# Nanobody variants against a bacterial DNA polymerase beta domain protein region

Target, a bacterial DNA polymerase beta domain protein region: MLTQEQILSLLRRNKAYLCHEYGVKTIGIFGSYAKGCATEESDVDVLVEFERPIGFRFVEFAEYLEKLLGRHVDVLTPAGVQGIRMAAVAMDIAGSVVCV

Starting nanobody (VHH), numbered sequentially along the chain: QVQLVESGGGLVQAGGSLRLSCAASGRTFSISEMGWFRQAPGKERESVAAIEVSDGTTHYADSVKGRFTISRDNSKNTVYLQMNSLKPEDTAVYYCAALDEGPDYLYKLKVYWGQGTQVTVSS

All structures and binding effects described here are inferred by computation rather than observed in experiments.

## E33F/G35F/K108F

The E33F/G35F/K108F mutant is likely to bind the target far less avidly than the starting nanobody, which remains the working design. In the starting model, CDR1 residue E33 rests against target F56 and G35 grazes it, while K108 in CDR3 lies along target L76 and forms a salt bridge with target D74. The mutant cannot be placed reliably. The added rings may crowd target F56, and phenylalanine cannot supply the salt bridge.

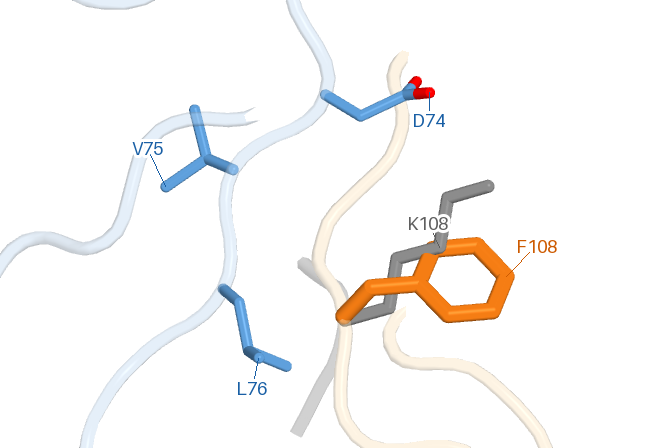
K108F near target D74, V75 and L76, with the old side chain gray, the new one orange and target residues blue. The close-ups each come from a single predicted structure, whose polar contacts are dashed; some don't hold up in repeat predictions, and the text doesn't count them.

## E33P/Y107T/K108F

For E33P/Y107T/K108F, predicted affinity is greatly diminished, and the swaps are dropped. Before the change, CDR3 residue Y107 touches target A79 and makes a backbone hydrogen bond with target T77. No dependable complex emerges afterward. The charge at binder position 108 is again missing, although proline could also distort CDR1 beside target F56.

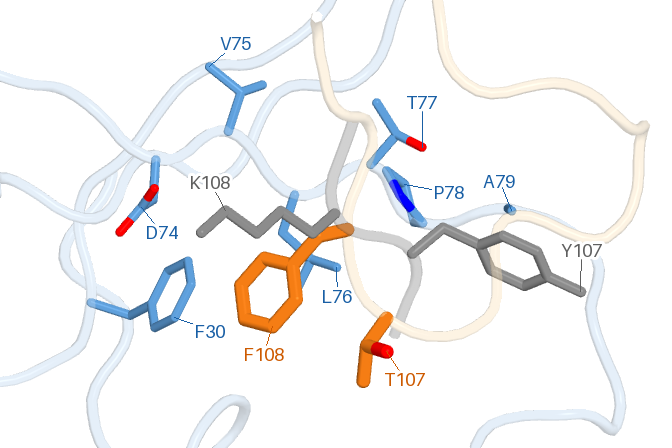
K108F and Y107T near target D74, L76, T77 and A79.

## E33R/Y107E

E33R/Y107E appears unfavorable to binding in the model and is not kept. Binder R33 still meets target F56 and also reaches G55. Binder E107 only brushes target V75, L76 and T77, losing the tyrosine's backbone bond and its contact with target A79. A carboxylate may suit this largely nonpolar patch poorly, but the charge reversal in CDR1 could also contribute.

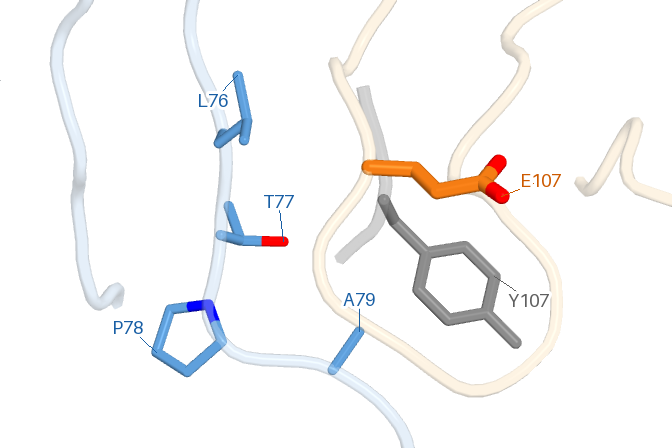
Y107E near target L76, T77, P78 and A79.

## E33G/A97L/Y105H

With the working design as the baseline, E33G/A97L/Y105H sharply lowers predicted affinity and is set aside. Binder E33 and A97, at the base of CDR3, originally both contact target F56, while binder Y105 leans on target M86 and V89. The mutant's placement is uncertain. Leucine may overfill the space beside target F56, and histidine offers less nonpolar surface than tyrosine.

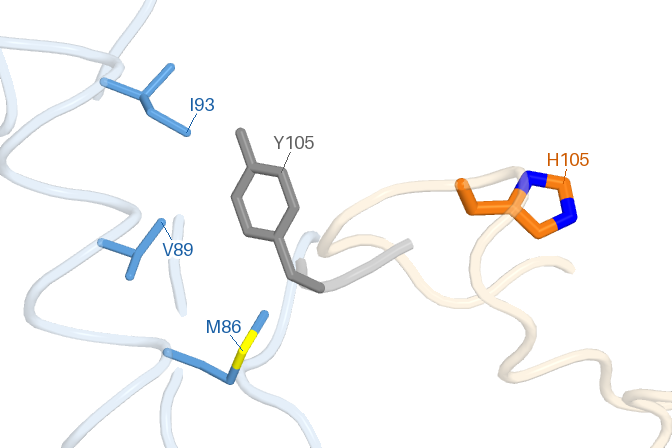
Y105H near target M86, V89 and I93, with the variant laid onto the earlier design's pose.

## A98Y/Y105I/L109F

The A98Y/Y105I/L109F mutant is expected to bind much more weakly than the working design, which stands. All these swaps lie in CDR3, where A98 skims target F56 and Y105 meets target M86 and V89. Binder L109 sits against target F58 and T77, with its backbone bonded to target V75. No trustworthy pose results, so crowding by the new rings is only a possible explanation.

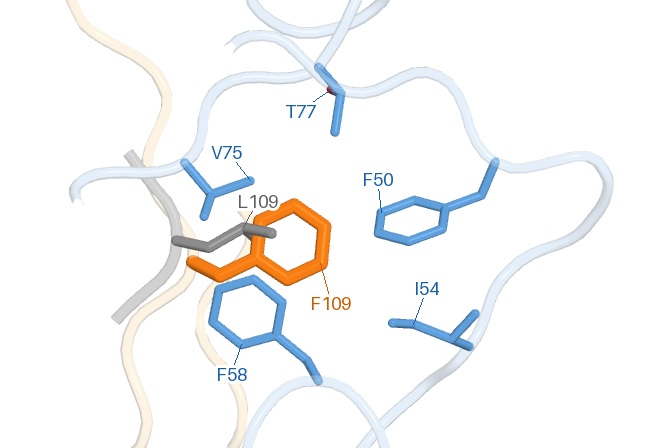
L109F near target F50, I54, F58, V75 and T77.

## Y105G/L106Y/K108R

For Y105G/L106Y/K108R, computed affinity is about unchanged, and the working design stays as it is. Binder R108 keeps the salt bridge with target D74 and the contact with L76, suggesting that either long, basic side chain serves. In CDR3, Y106 trades the leucine's contact with target L76 for A90 and I93. Binder G105 gives up target M86 and V89 and only skirts T77 to A79, while binder Y107 loses target A79. Gains and losses may cancel.

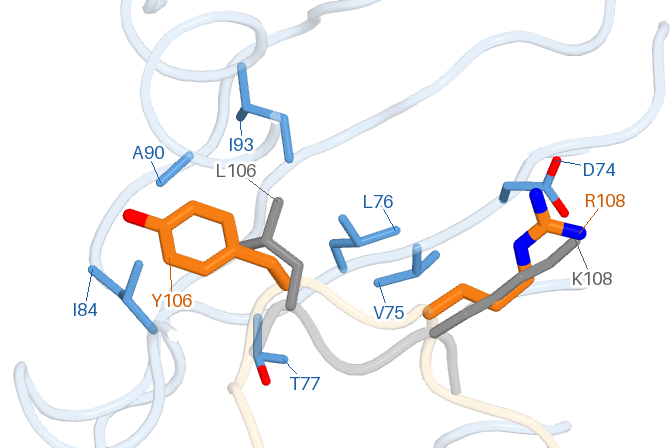
K108R and L106Y near target D74, L76, A90 and I93.

## D104P/Y107P/L109M

D104P/Y107P/L109M is predicted to favor binding, and this mutant becomes the working design. Binder P107 forgoes the tyrosine's backbone bond to target T77 and its contact with A79, settling instead against target L76, G80, V81 and I84. Binder P104 lightly touches target G80, G83 and I84, where the aspartate had no stable partner. Binder M109 preserves the leucine's contacts and the backbone bond to target V75.

The prolines plausibly stiffen CDR3 while presenting compact nonpolar rings to a nonpolar surface, though no swap can be credited alone.

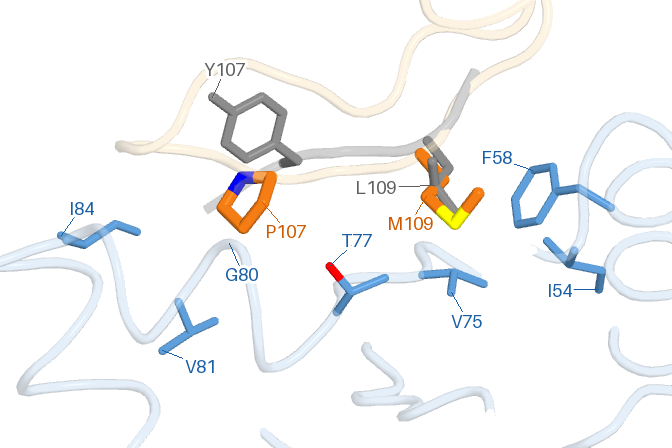
Y107P and L109M near target F58, V75, T77, G80, V81 and I84.

## E33A/P107Y

Relative to the new working design, E33A/P107Y greatly lowers modelled affinity and is discarded. Binder A33 still contacts target F56. Binder Y107 recovers the backbone bond with target T77 but loses the proline's contacts with target L76, G80, V81 and I84. That packing may be worth more than the hydrogen bond, although the acid at binder position 33 disappears too.

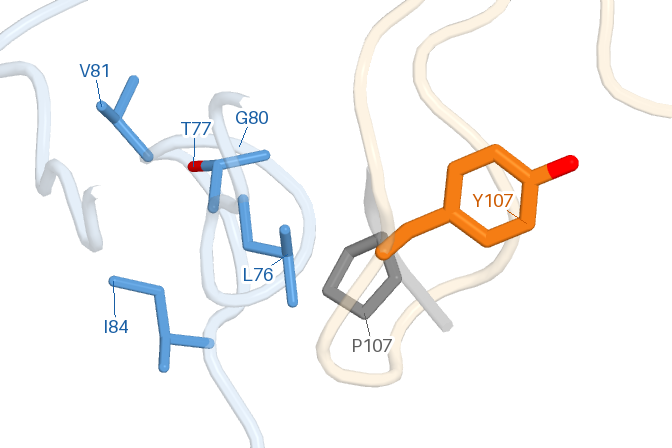
P107Y near target L76, T77, G80, V81 and I84.

## L99P/P107N

The L99P/P107N mutant is likely to bind far less avidly than the working design and is not adopted. CDR3 residue L99 normally spans target G55, F56 and F58, and the mutant has no reliable docking position. Proline shortens the reach toward those aromatic rings and constrains the backbone, while asparagine would bring a polar amide to the patch around target L76 and I84.

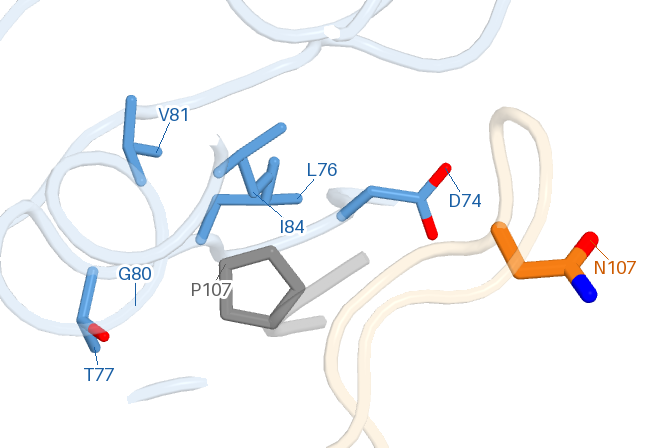
P107N near target L76, G80, V81 and I84, with the variant laid onto the earlier design's pose.

## E33Y/K108L

For E33Y/K108L, predicted affinity falls steeply, so neither swap is kept. The modelled arrangement is too uncertain to assign contacts. Leucine at binder position 108 could in principle cover target L76 but cannot pair with target D74. As with the earlier phenylalanine swaps there, binder position 33 changes as well, so the cost of losing the salt bridge is not isolated.

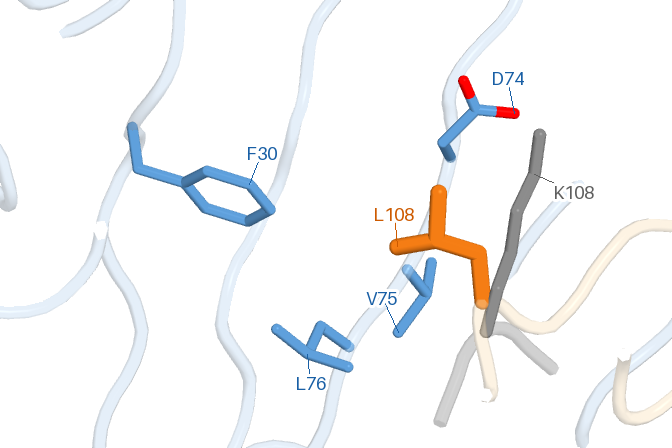
K108L near target F30, D74, V75 and L76.

## L99M/P107Y/M109R

In the model, L99M/P107Y/M109R seems strongly unfavorable to binding and is left behind. No credible complex is obtained. Methionine is a fairly conservative replacement for binder L99, but tyrosine displaces the proline that meets target L76 and I84. Arginine also puts a charge where binder M109 lies against target F58, which could be costly if buried.

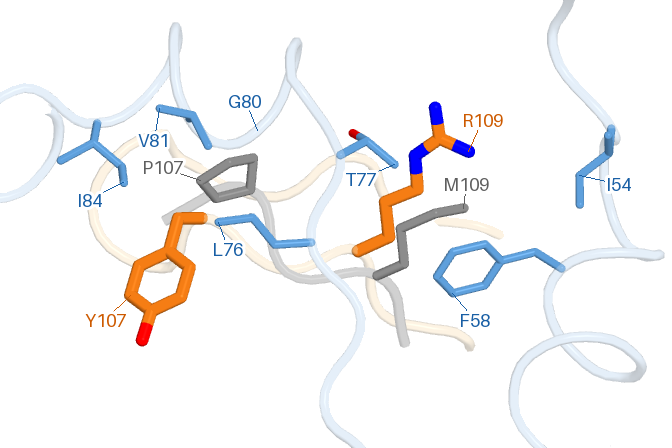
P107Y and M109R near target F58, L76, T77, V81 and I84.

## L99E/Y105N/P107A

Against the working design, L99E/Y105N/P107A greatly reduces expected affinity and is not carried forward. Its position on the target is unresolved. Binder Y105 by now only grazes target I84 and V89, so the other swaps are likelier causes. Glutamate would bring a charge to target F56 and F58, and alanine offers target L76 and I84 less surface than proline.

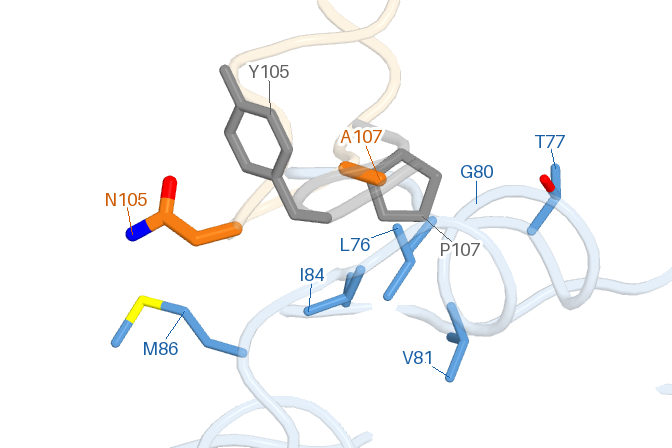
P107A and Y105N near target L76, V81, I84 and M86.

## A98T/L99A/P104K

The A98T/L99A/P104K mutant is predicted to bind much less avidly than the working design, which is retained. Binder A99 holds target F58 but loses G55 and F56, binder T98 has no lasting contact, and binder K104 merely brushes target G83 to R85.

The nanobody also shifts. Its F37, A50 and A97 leave target F56, which meets binder H59 instead, and binder K108 gains target F30 and a salt bridge with target D45. Trimming the leucine may loosen the pocket around target F56, and the new contacts do not appear to compensate.

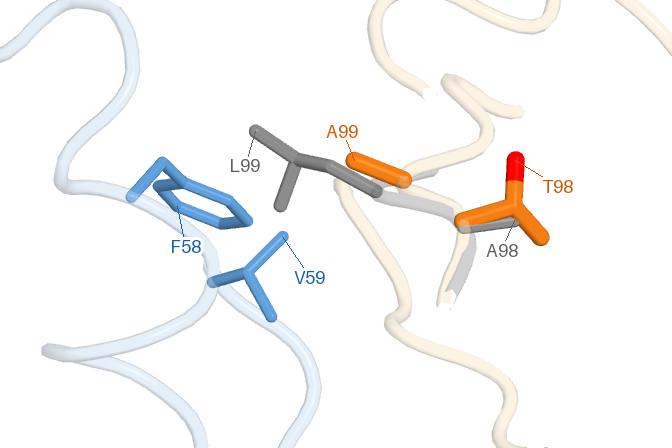
L99A and A98T near target F58 and V59, with the old binder laid onto the new pose.

## E33L/A97F/M109L

For E33L/A97F/M109L, computed affinity is much diminished, and the mutant is passed over. Binder F97 contacts target F56 and V59, whereas binder L33 only skims them. Binder L109 keeps target F58 and the backbone bond to V75 but loses T77.

The pose moves, bringing binder F37, S47 and K108 against target E60, F56 and F30, respectively. Binder L99 loses target G55 and F56, and binder V111 loses target F58. Because the starting nanobody accommodates L109, the bulkier F97 or the loss of E33 is a likelier cause.

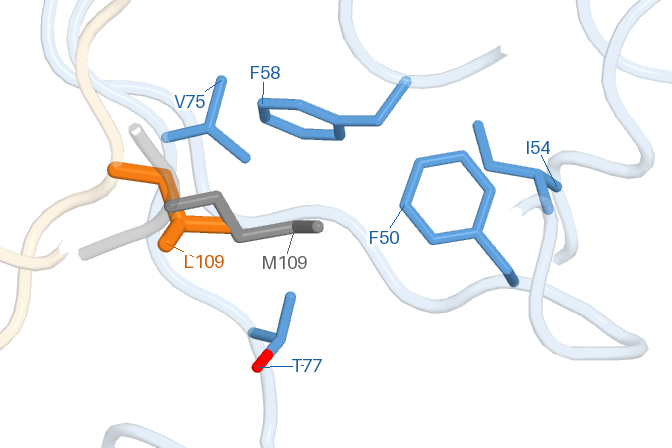
M109L near target F50, I54, F58, V75 and T77.

## G35K/P107H/V111I

G35K/P107H/V111I is modelled as highly unfavorable to binding, and the working design is unchanged. No well-defined pose is found. Lysine adds bulk and charge where binder G35 borders target F56, and histidine replaces binder P107 with a larger, polar ring. Isoleucine modestly enlarges CDR3 residue V111, which rests on target F58 and V59. The individual effects cannot be separated.

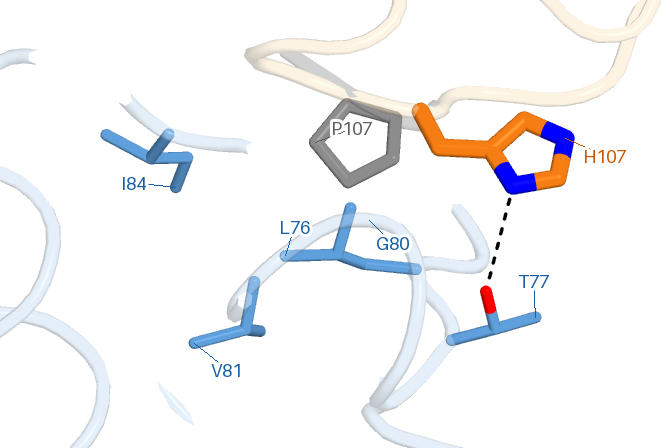
P107H near target L76, T77, G80, V81 and I84.

## E33D/P103S

With the working design as the baseline, E33D/P103S raises predicted affinity, and both swaps are carried forward. Binder D33 retains the acid and the contact with target F56 on a shorter side chain. CDR3 position 103 has no persistent target contact as either proline or serine. Nearby, binder P104 gains target R85, while binder P107 loses target G80. Serine may let the loop settle differently, but the contacts do not clearly explain the gain.

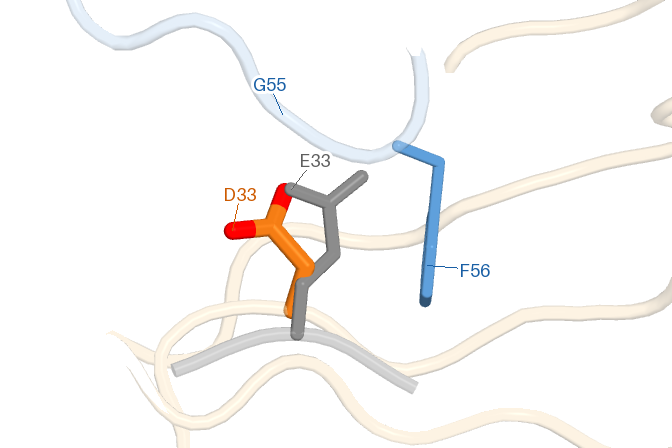
E33D near target G55 and F56.

## P107S/M109Q

The P107S/M109Q mutant is likely to bind far less avidly than the updated working design and is not kept. It cannot be positioned with any certainty. Binder P107 had covered target L76 and I84, and binder M109 had lain against target F58 and T77. Both replacements are polar, which probably weakens the packing on these mostly hydrophobic surfaces.

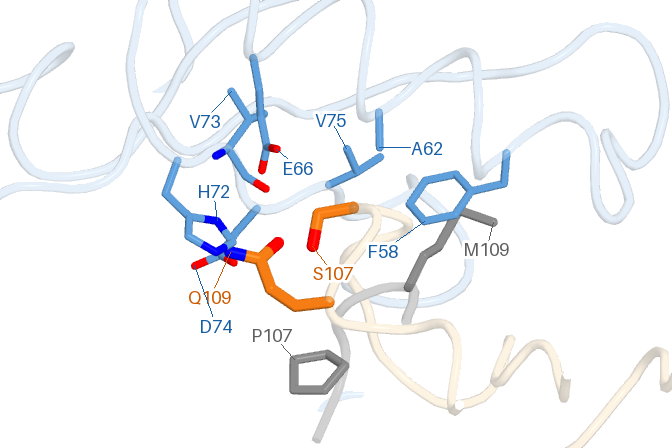
P107S and M109Q with target F58, V73, D74 and V75, the variant laid onto the earlier design's pose.

## The final design

The best design overall carries E33D/P103S/D104P/Y107P/L109M. It is predicted to bind far better than the starting nanobody, and its interface is modelled with confidence.

Final sequence: QVQLVESGGGLVQAGGSLRLSCAASGRTFSISDMGWFRQAPGKERESVAAIEVSDGTTHYADSVKGRFTISRDNSKNTVYLQMNSLKPEDTAVYYCAALDEGSPYLPKMKVYWGQGTQVTVSS

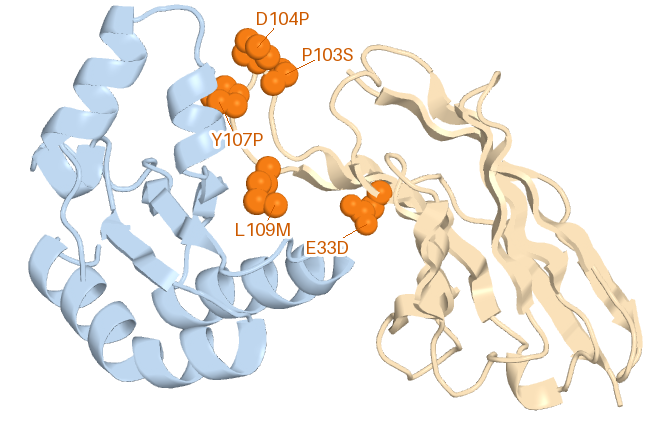
The final complex, with the target pale blue, the binder pale orange and side chains that differ from the start as orange spheres.

## What the predictions favor

The predictions favor a close, mostly nonpolar fit around target F56, F58 and V59. Binder D33, F37, A50, A97 and L99 surround target F56, while binder V111 and framework W113 extend the coverage toward target F58 and V59. Leucine is preferred at binder position 99, and small residues at 35, 97 and 98. Only mutants that keep an acid at binder position 33 hold level or improve, though no salt bridge explains this.

Along target D74 to T77, the models favor a long, basic residue at binder position 108, lysine or arginine, to pair with target D74. Beside it, methionine or leucine at 109 meets target F58 and bonds through its backbone to target V75. Proline at binder position 107 suits target L76 and I84. Binder P104 and Y105 contact target R85, the tyrosine adding a hydrogen bond.

The changes to avoid are added bulk around target F56, polar or charged residues at binder positions 99, 107 and 109, and loss of the positive charge at 108. Every mutant combines several swaps, so these preferences are inferred from recurring patterns rather than established one residue at a time.